Designing an antibody Fv against a TusA family sulfurtransferase

The target is a sulfurtransferase TusA family protein from a Nitrospinota bacterium: MVGQTPATIADKFIDISNEVCPMSFVLTKLAIEELADGQVLELVCGAGDPVRNISIQLKDEGHTIINVKREGEKHFRLQIRKNN

The starting Fv, with its heavy chain (HC) and light chain (LC) each numbered sequentially: VH: EVQLVQSGAEVKKPGASVKVSCKASGFTFTDFGMHWVRQRPGQGLEWIGWINTRNGLTMFDPKFQGKARITVDASISTAYLELSRLRSDDTAVYYCSRQKLLYWGQGTLVTVSS VL: AVVMTQTPLSLPVTLGQPASISCKSSQSLLDDDGGIFLNWFQQRPGQSPKRLIYLVSKRDSGVPDRFSGSGSGTDFTLKISRVEAEDLGVYYCWQTLENPLTFGQGTKLEIK

Structure prediction before any mutation:
């Protein structure tokens, strides 16, 4: 268990797995606003509609989803780079 | 107001270890990762590594892997850098920083000499 | 690891005159989405480094407009249109595209 695992370093962390729209997106947008452009938000959300909906909205806002990882049965971990 | 306040200067002999602290205030400690960077005398900056303060995941420049250890104590909003088996060329100012070097601690001089 | 090379390492200047610092990366800093992750930092004597420029050319909040960044691919330039006494110090480029994060060697801006 030696060596560095390749991963994008996140600047801010948020967990919205207990949130539903529209609050999940509002909280995500507020978190992104605390970043400088080009910085990375790491976000945990629910599987299914939550991850699909947040992904669509982040892309519509012009941000980039640079990593998606399933965590357990019901969650996803996303890394989002702020563009704009 | 975001503040990162580091522990005081250290003088060590070769072969010893040192642990530098970085106490954070003005923000939720576990919402942001923490970087460590060093600056050797008359030389530039070197990135040592980073810690996810929420889950403890670390990442290091390979040249510090096995030499540096980064930990946190979230209950007191403090990050730590520990360096082992110190050599004279580890003499440097060590900085903690948040958000890819947007906010910086004041630095901690570690001197390693016989 | 991405190697960042700055030139010159020491730049003597006269106040009021322009200054220019070059930074070259060993590989492209362009990501898949068109962002170029090259930053410039200023370290005044006795102080912690401060970010000046991100994404090649975007000035951070509070940075005077006499500072400008440019470049593409692997070649980047920081310019100061008219050097003031408060600009003295060391300037670093650094890249945030690839881990490990890497810095240039620094350019010391000093009075002739």
């Amino acid at each position: 268990m030696v060596g560095q695992t390749p991963a994008t370093i996140a600047d801010k962390f948020i967990d919205i797995s207990n949130e539903v729209c529209p609050m999940s997106f509002v909280l995500t947008k507020l978190a992104i606003e605390e970043l400088a452009d080009g910085q990375v938000l790491e976000l945990v959300c629910g599987a299914g509609d939550p991850v699909r909906n947040i992904s669509i909205q982040l892309k519509d806002e012009g941000h980039t989803i640079i990593n998606v990882k399933r965590e357990g049965e019901k969650h996803f971990r996303l890394q989002i780079r702020k563009n704009n | 107001e975001v503040q990162l306040v580091q522990s005081g200067a250290e003088v060590k002999k070769p072969g010893a270890s040192v642990k530098v602290s970085c106490k954070a205030s003005g923000f939720t400690f576990t919402d942001f990762g923490m970087h460590w960077v060093r600056q050797r005398p008359g030389q530039g900056l070197e990135w040592i590594g980073w810690i996810n303060t929420r889950n403890g995941l670390t990442m290091f420049d390979p040249k510090f892997q096995g030499k540096a250890r980064i930990t946190v104590d979230a209950s007191i909003s403090t990050a730590y850098l520990e360096l082992s088996r110190l050599r004279s060329d580890d003499t440097a100012v060590y900085y903690c920083s948040r958000q890819k070097l947007l906010y910086w601690g004041q630095g901690t001089l570690v001197t390693v000499s016989s | 690891a991405v190697v960042m090379t700055q030139t010159p390492l020491s730049l003597p200047v006269t106040l009021g005159q322009p200054a220019s610092i070059s930074c070259k990366s060993s590989q492209s800093l362009l990501d898949d989405d068109g962002g170029i992750f090259l930053n410039w930092f200023q370290q005044r004597p006795g102080q912690s480094p401060k970010r000046l420029i991100y994404l090649v050319s975007k000035r951070d909040s509070g940075v005077p407009d006499r500072f400008s960044g440019s470049g593409s691919g692997t070649d980047f330039t920081l310019k100061i249109s008219r050097v003031e006494a408060e600009d003295l110090g060391v300037y670093y480029c650094w890249q945030t595209l690839e881990n490990p994060l890497t810095f240039g060697q620094g350019t010391k801006l000093e009075i002739k």

Every structure and every effect described here is a computed prediction, not a measurement.

1. HC Asp31Pro, Asn52Ser, Lys100Arg and Leu102Asn together give a binder predicted to be far looser than the parent sequence. In the parent, HC Asp31 forms a salt bridge with target Lys12, HC Asn52 rests against target Phe13, and HC Lys100 pairs with target Asp11. The variant cannot be placed reliably. Proline has neither aspartate's charge nor a backbone NH, but we cannot single out one substitution.

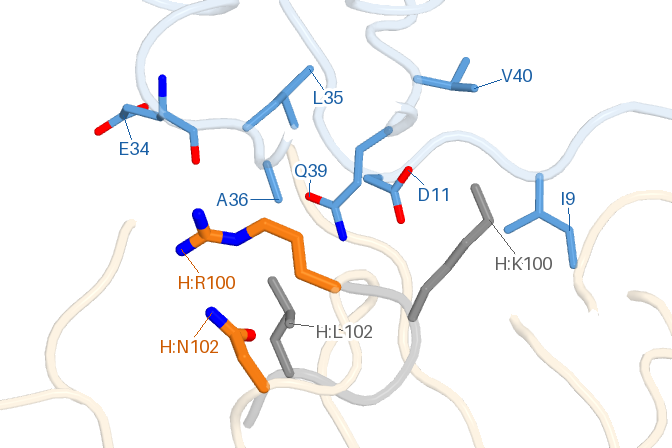
HC Lys100Arg and Leu102Asn, overlaid on the parent's pose near target Ile9, Asp11 and Gln39, with old side chains gray, new ones orange and target residues blue. Throughout, dashed lines are the polar contacts of just the one model drawn; the text follows the consensus of the predictions, so the two can differ.

2. Taken alone, the HC Asp31Tyr variant is predicted to bind less tightly than the parent sequence. Besides its salt bridge, this CDR-H1 aspartate makes a backbone hydrogen bond with target Phe13. With tyrosine the pose is uncertain, plausibly because a neutral ring cannot supply the countercharge for target Lys12.

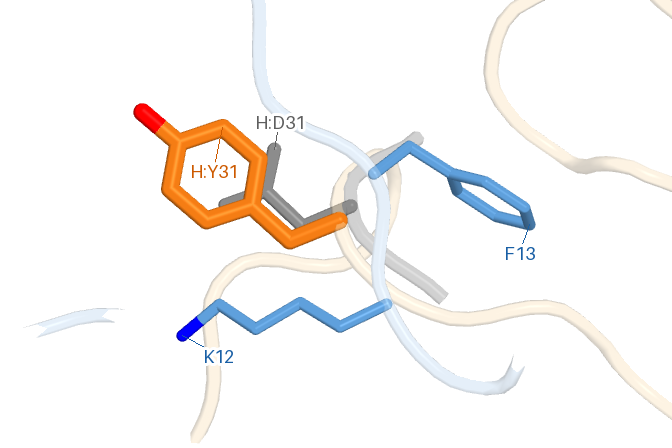
HC Asp31Tyr beside target Lys12 and Phe13.

3. HC Asp31Trp is expected to leave the binder holding the target far less tightly. Again no dependable pose emerges. Tryptophan also removes the charge, and its greater bulk may disturb the close backbone approach to target Phe13.

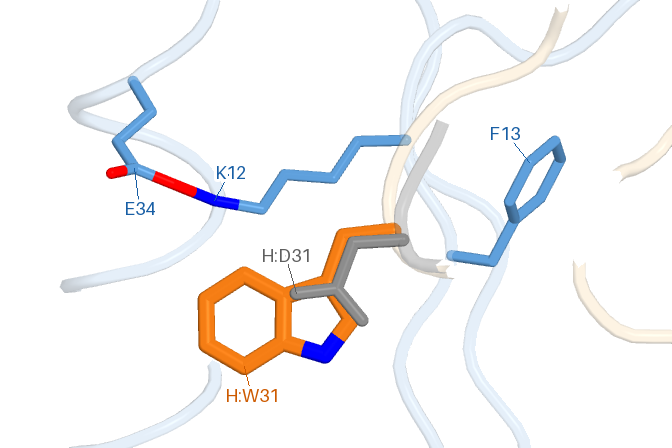
HC Asp31Trp with target Lys12, Phe13 and Glu34.

4. Under HC Asp31Asn, Gln99Ile and Leu102Phe with LC Tyr54Gly, predicted affinity falls steeply. Asparagine lacks the charge for target Lys12, isoleucine lacks the amide that HC Gln99 offers target Glu34 and Gln39, and glycine removes the LC ring lying against target Asp37. Any of these could matter, and the pose is too uncertain to say which.

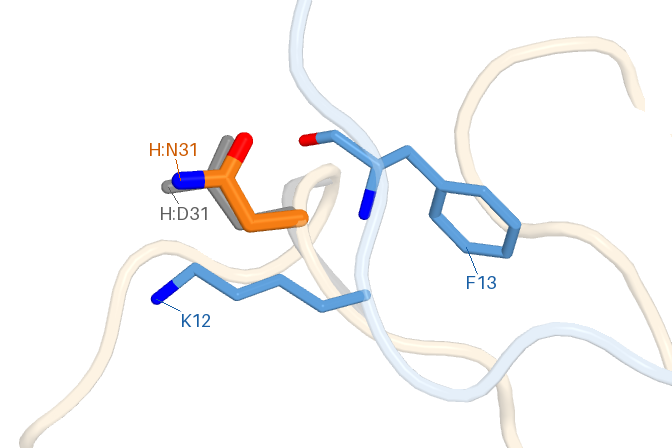
HC Asp31Asn near target Lys12 and Phe13.

5. For LC Asp31Asn, the modelled interface binds better. This CDR-L1 residue gives up a salt bridge with target Arg81 and now only grazes target Ile66, while HC His35 loses touch with target Ile9. Neighboring LC Asp33 now pairs with target Arg81, so one acid may be enough in this loop, though the contacts do not fully explain the gain. This variant becomes the parent sequence.

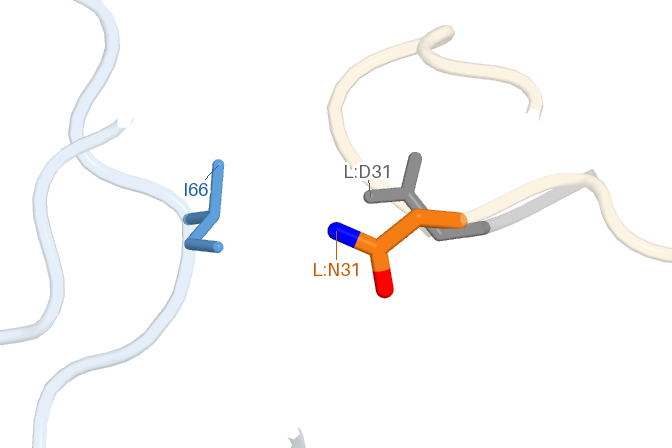
LC Asp31Asn near target Ile66, with the old binder overlaid on the new pose.

6. The model estimates that LC Asp33Glu with LC Leu55Phe diminishes binding. The longer acid keeps target Thr64 but loses target Ile66 and the salt bridge to target Arg81. In CDR-L2, the phenylalanine lies against target Gly38, whereas the leucine met target Arg81. Both substitutions thus give up contact with that arginine, and their effects cannot be separated.

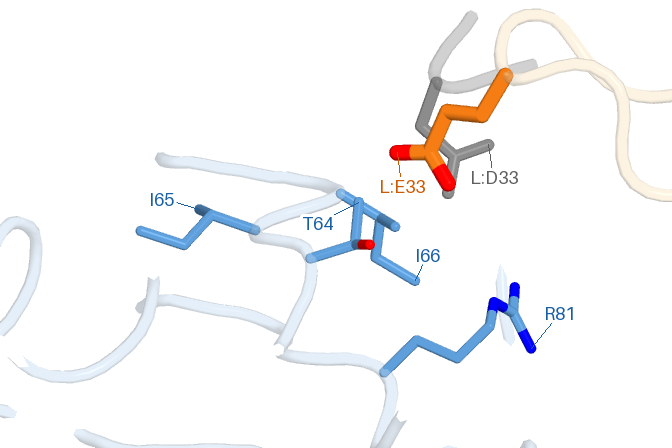
LC Asp33Glu among target Thr64, Ile66 and Arg81.

7. LC Gly35Thr with LC Tyr54Leu gives a binder predicted to be much looser than the parent sequence. The framework tyrosine covers target Asp37 and Gly38, but leucine only brushes target Ala36. LC position 35 trades a faint contact with target Arg81 for one with target Asn83, and the pose shifts. Losing the broad ring may be the cause, although threonine could also strain CDR-L1.

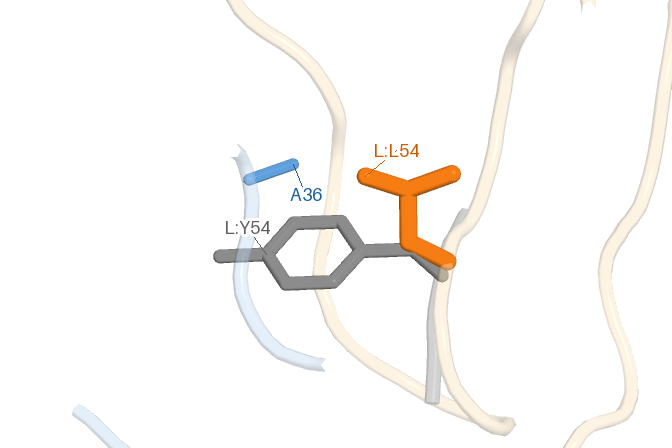
LC Tyr54Leu near target Ala36, with the old binder overlaid on the new pose.

8. With HC Leu102Gly and LC Leu97Phe taken together, the variant is expected to bind far less tightly. The CDR-H3 leucine lies against target Gln39, and the CDR-L3 leucine skims target Ala7 and Thr8. The variant has no trustworthy pose, so lost packing from glycine and crowding from phenylalanine both remain possible.

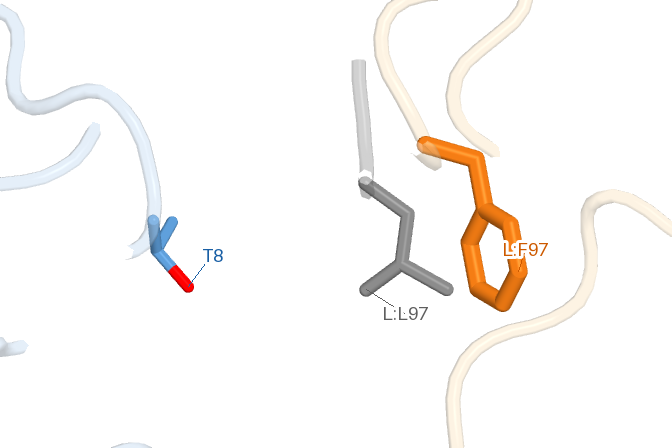
LC Leu97Phe beside target Thr8.

9. HC Lys100Glu is predicted to leave the binder much weaker. The CDR-H3 lysine forms a salt bridge with target Asp11, and both packs against target Ile9 and hydrogen bonds to its backbone. With glutamate the model finds no settled pose. In this parent sequence, reversing the charge presumably sets one acid against another.

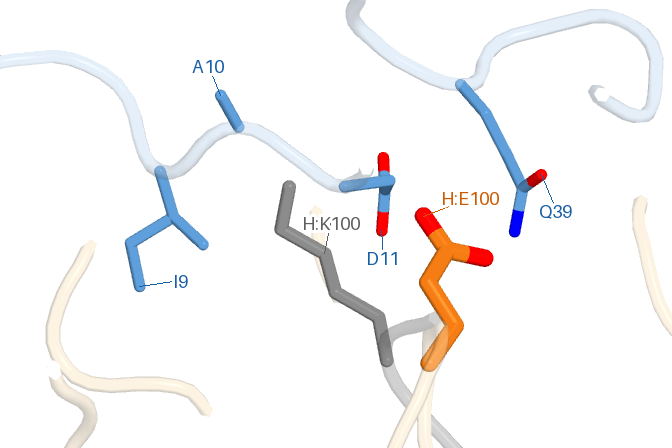
HC Lys100Glu with target Ile9, Asp11 and Gln39.

10. Under HC Lys100Gln, predicted affinity moves downward. Glutamine still hydrogen bonds to target Asp11, but the salt bridge and this residue's contacts with target Ile9 are gone. A neutral amide would avoid repulsion, which may explain why the loss is milder than with glutamate.

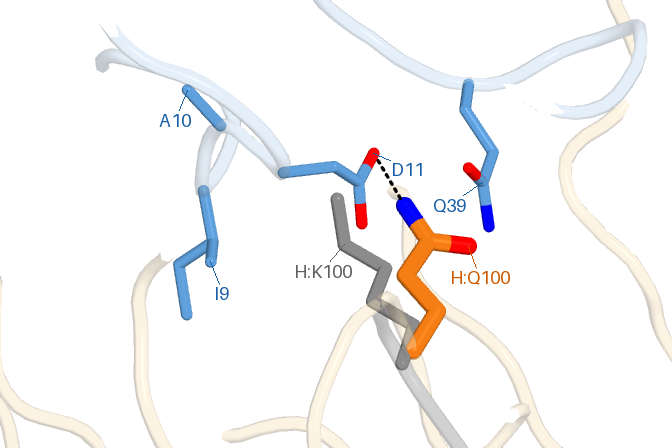
HC Lys100Gln with target Ile9, Asp11 and Gln39.

11. For LC Pro100Gln, the computed interface binds about the same. Neither residue makes a lasting contact from this CDR-L3 position. Elsewhere, gains such as a salt bridge from LC Lys58 to target Asp37 may offset lost packing. The parent sequence stays.

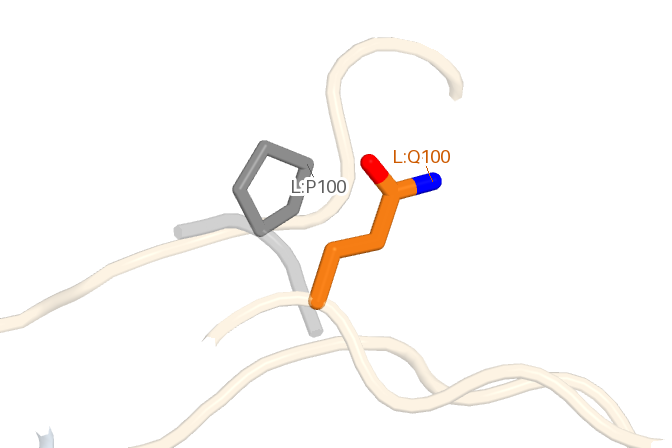
LC Pro100Gln, with no target residue close enough to draw.

12. The model estimates that HC Phe32Trp, Leu57Asn and Lys100Glu with LC Thr96Ser boost binding. The pose shifts. In CDR-H1, tryptophan keeps phenylalanine's contacts with target Lys12 and Glu34 and also reaches target Asp11 and Leu35, while HC Gly33 gains a backbone hydrogen bond with target Asp11. HC Glu100 bonds to target Asp11 through its own backbone and lies against target Gln39. HC position 57 stays clear of the target, and LC position 96 loses a backbone bond to target Thr8.

Notice that HC Lys100Glu alone is strongly unfavorable in variant 9. The new pose seems to accommodate it, perhaps because of the larger ring, but no substitution can be credited individually. All four enter the parent sequence.

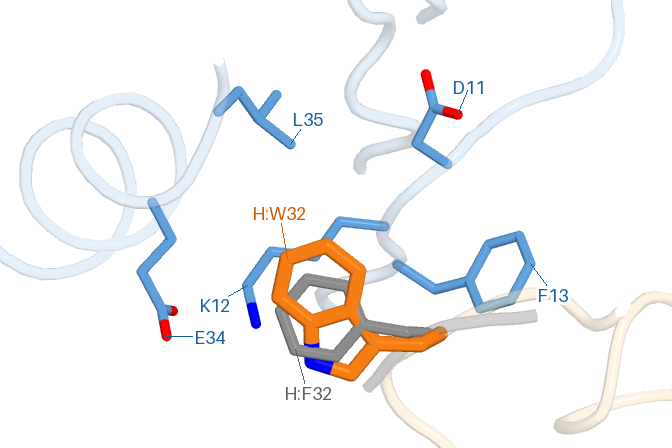
HC Phe32Trp among target Asp11, Lys12, Glu34 and Leu35.

13. LC Phe37Tyr gives a binder expected to be looser than the parent sequence. Both CDR-L1 rings sit against target Gly38 and Arg81, so the contacts do not account for the loss. The added hydroxyl may be partly buried without a partner.

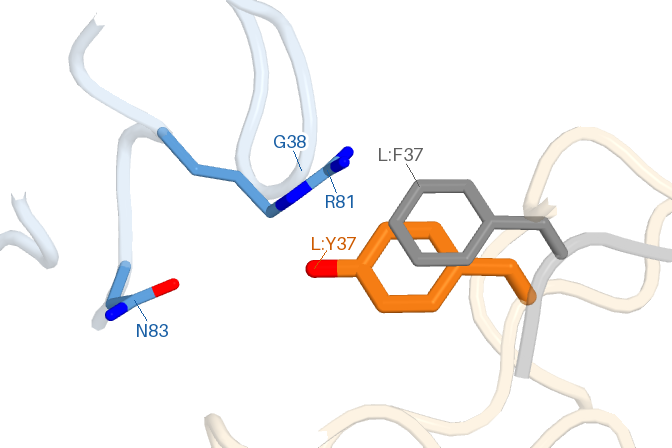
LC Phe37Tyr with target Gly38, Arg81 and Asn83.

14. With LC Asn31His and LC Tyr54Pro taken together, the variant is predicted to bind far less tightly. Histidine meets target Ile66, whereas asparagine only grazes target Arg81, but proline gives up tyrosine's contact with target Ala36. LC Phe37 leaves target Gly38, and HC Glu100 comes close to the like charge of target Asp11. Proline may distort the framework, though the two substitutions are not tested apart.

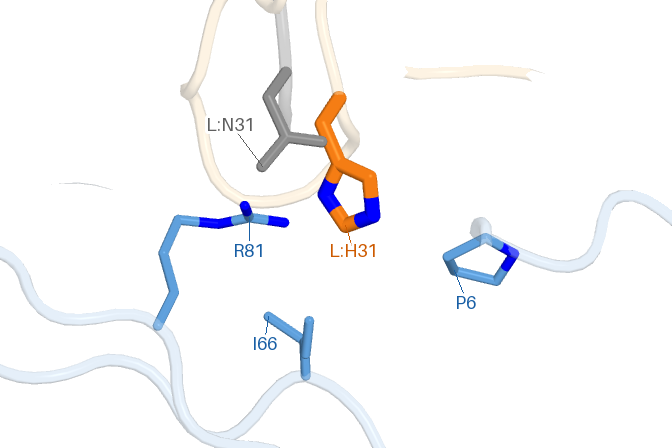
LC Asn31His near target Pro6, Ile66 and Arg81.

15. HC Trp50Gly is expected to leave the binder gripping the target far less tightly. This CDR-H2 tryptophan lies across target Ile9 and Phe13, while glycine scarcely reaches the isoleucine. HC His35 and Trp32 lose packing too, suggesting that the large ring both buries hydrophobic surface and steadies the surrounding contacts.

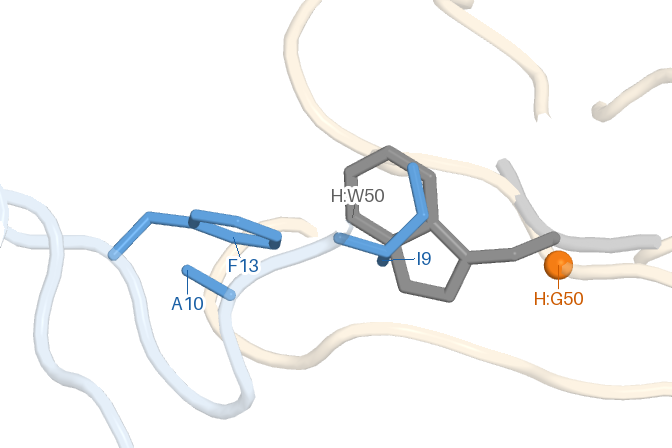
HC Trp50Gly with target Ile9, Ala10 and Phe13.

16. Under LC Gly35Asn with LC Pro100Gln, predicted affinity moves upward. Glycine makes no lasting contact, but asparagine hydrogen bonds to target Asn83. LC Gln100 stays off the target, although adjacent LC Asn99 gains contacts with target Thr8 and the backbone of target Ile9. HC Glu100 also gains a hydrogen bond to target Gln39. Since LC Pro100Gln is neutral in an earlier parent, the asparagine is the likelier contributor. Both are carried forward.

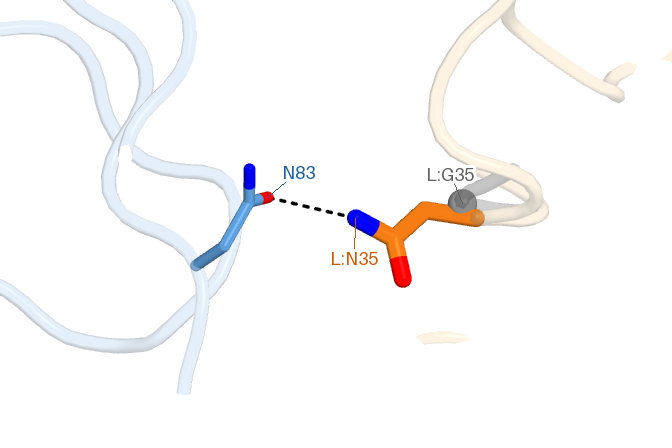
LC Gly35Asn beside target Asn83.

17. For LC Asp33Gly, the modelled interface binds much as before. In this parent the aspartate touches and hydrogen bonds to target Thr64, with no salt bridge to target Arg81. Glycine loses the contact at no evident cost, perhaps because water can satisfy the threonine equally well. The parent sequence keeps aspartate.

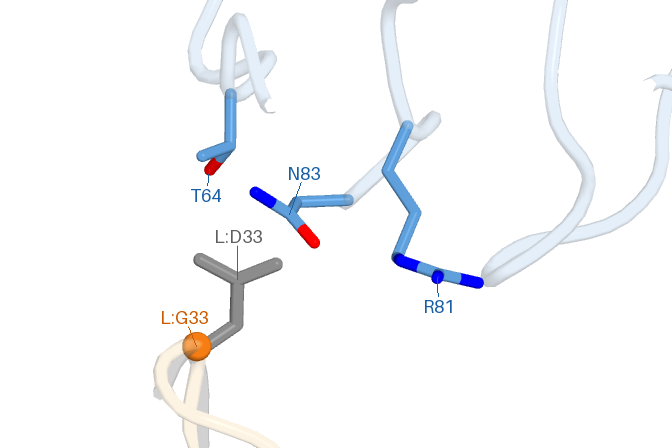
LC Asp33Gly near target Thr64, Arg81 and Asn83.

18. The model estimates that HC Gln99Arg greatly diminishes binding. Arginine keeps this CDR-H3 glutamine's hydrogen bond to the backbone of target Glu34, but loses both bonding and packing with target Gln39. HC Glu100 also ends up near target Asp11. The site seems to suit a shorter amide, which can both donate and accept hydrogen bonds.

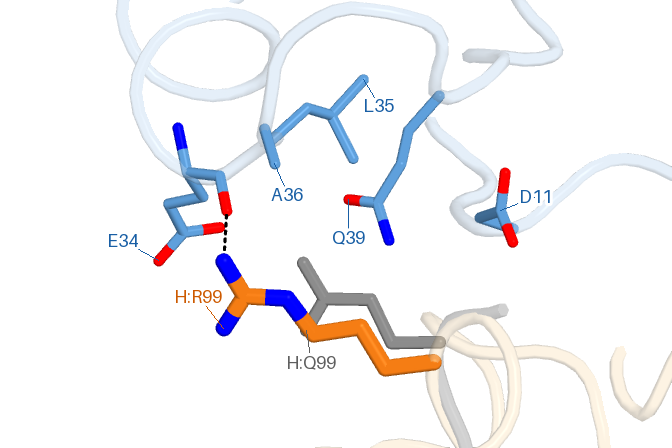
HC Gln99Arg with target Asp11, Glu34 and Gln39.

The best design is variant 16, predicted to bind far better than the start and with a confidently modelled interface. It carries HC Phe32Trp, Leu57Asn and Lys100Glu, with LC Asp31Asn, Gly35Asn, Thr96Ser and Pro100Gln.

Its sequence is: VH: EVQLVQSGAEVKKPGASVKVSCKASGFTFTDWGMHWVRQRPGQGLEWIGWINTRNGNTMFDPKFQGKARITVDASISTAYLELSRLRSDDTAVYYCSRQELLYWGQGTLVTVSS VL: AVVMTQTPLSLPVTLGQPASISCKSSQSLLNDDGNIFLNWFQQRPGQSPKRLIYLVSKRDSGVPDRFSGSGSGTDFTLKISRVEAEDLGVYYCWQSLENQLTFGQGTKLEIK

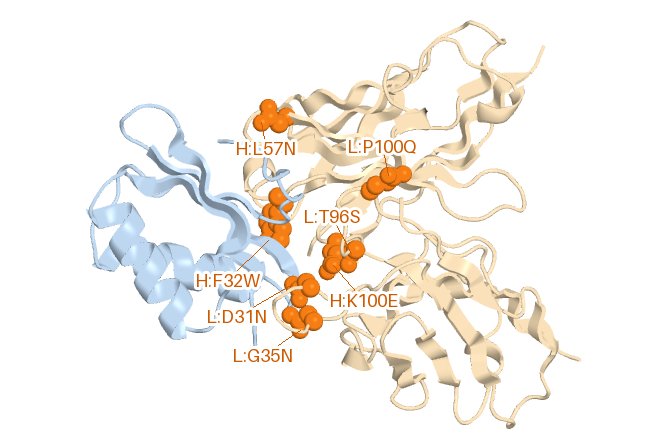
The final complex, with the target pale blue, the binder pale orange and side chains that differ from the start as orange spheres.

For this target, the predictions favor a hydrophobic cradle for target Ile9 and Phe13, built on HC Trp50, with HC His35, Trp47 and Met59 also meeting the isoleucine. They favor an acid at HC 31 for target Lys12 and glutamine at HC 99 for target Glu34 and Gln39. HC 100 depends on its surroundings: lysine is preferred in the earlier pose, while glutamate succeeds only in the combination that includes the broad ring of HC Trp32.

On the light chain, the predictions favor asparagine at LC 31 and probably at LC 35, facing target Asn83, and phenylalanine at LC 37 against target Gly38 and Arg81. LC Tyr54 looks worth keeping, although it is only ever replaced alongside other substitutions. LC 33 tolerates glycine in the final design, and LC 100 accepts proline or glutamine.

The predictions argue against aromatics at HC 31, glycine at HC 50, arginine at HC 99, a hydroxyl on the LC 37 ring, and any arrangement that pushes an acid toward target Asp11.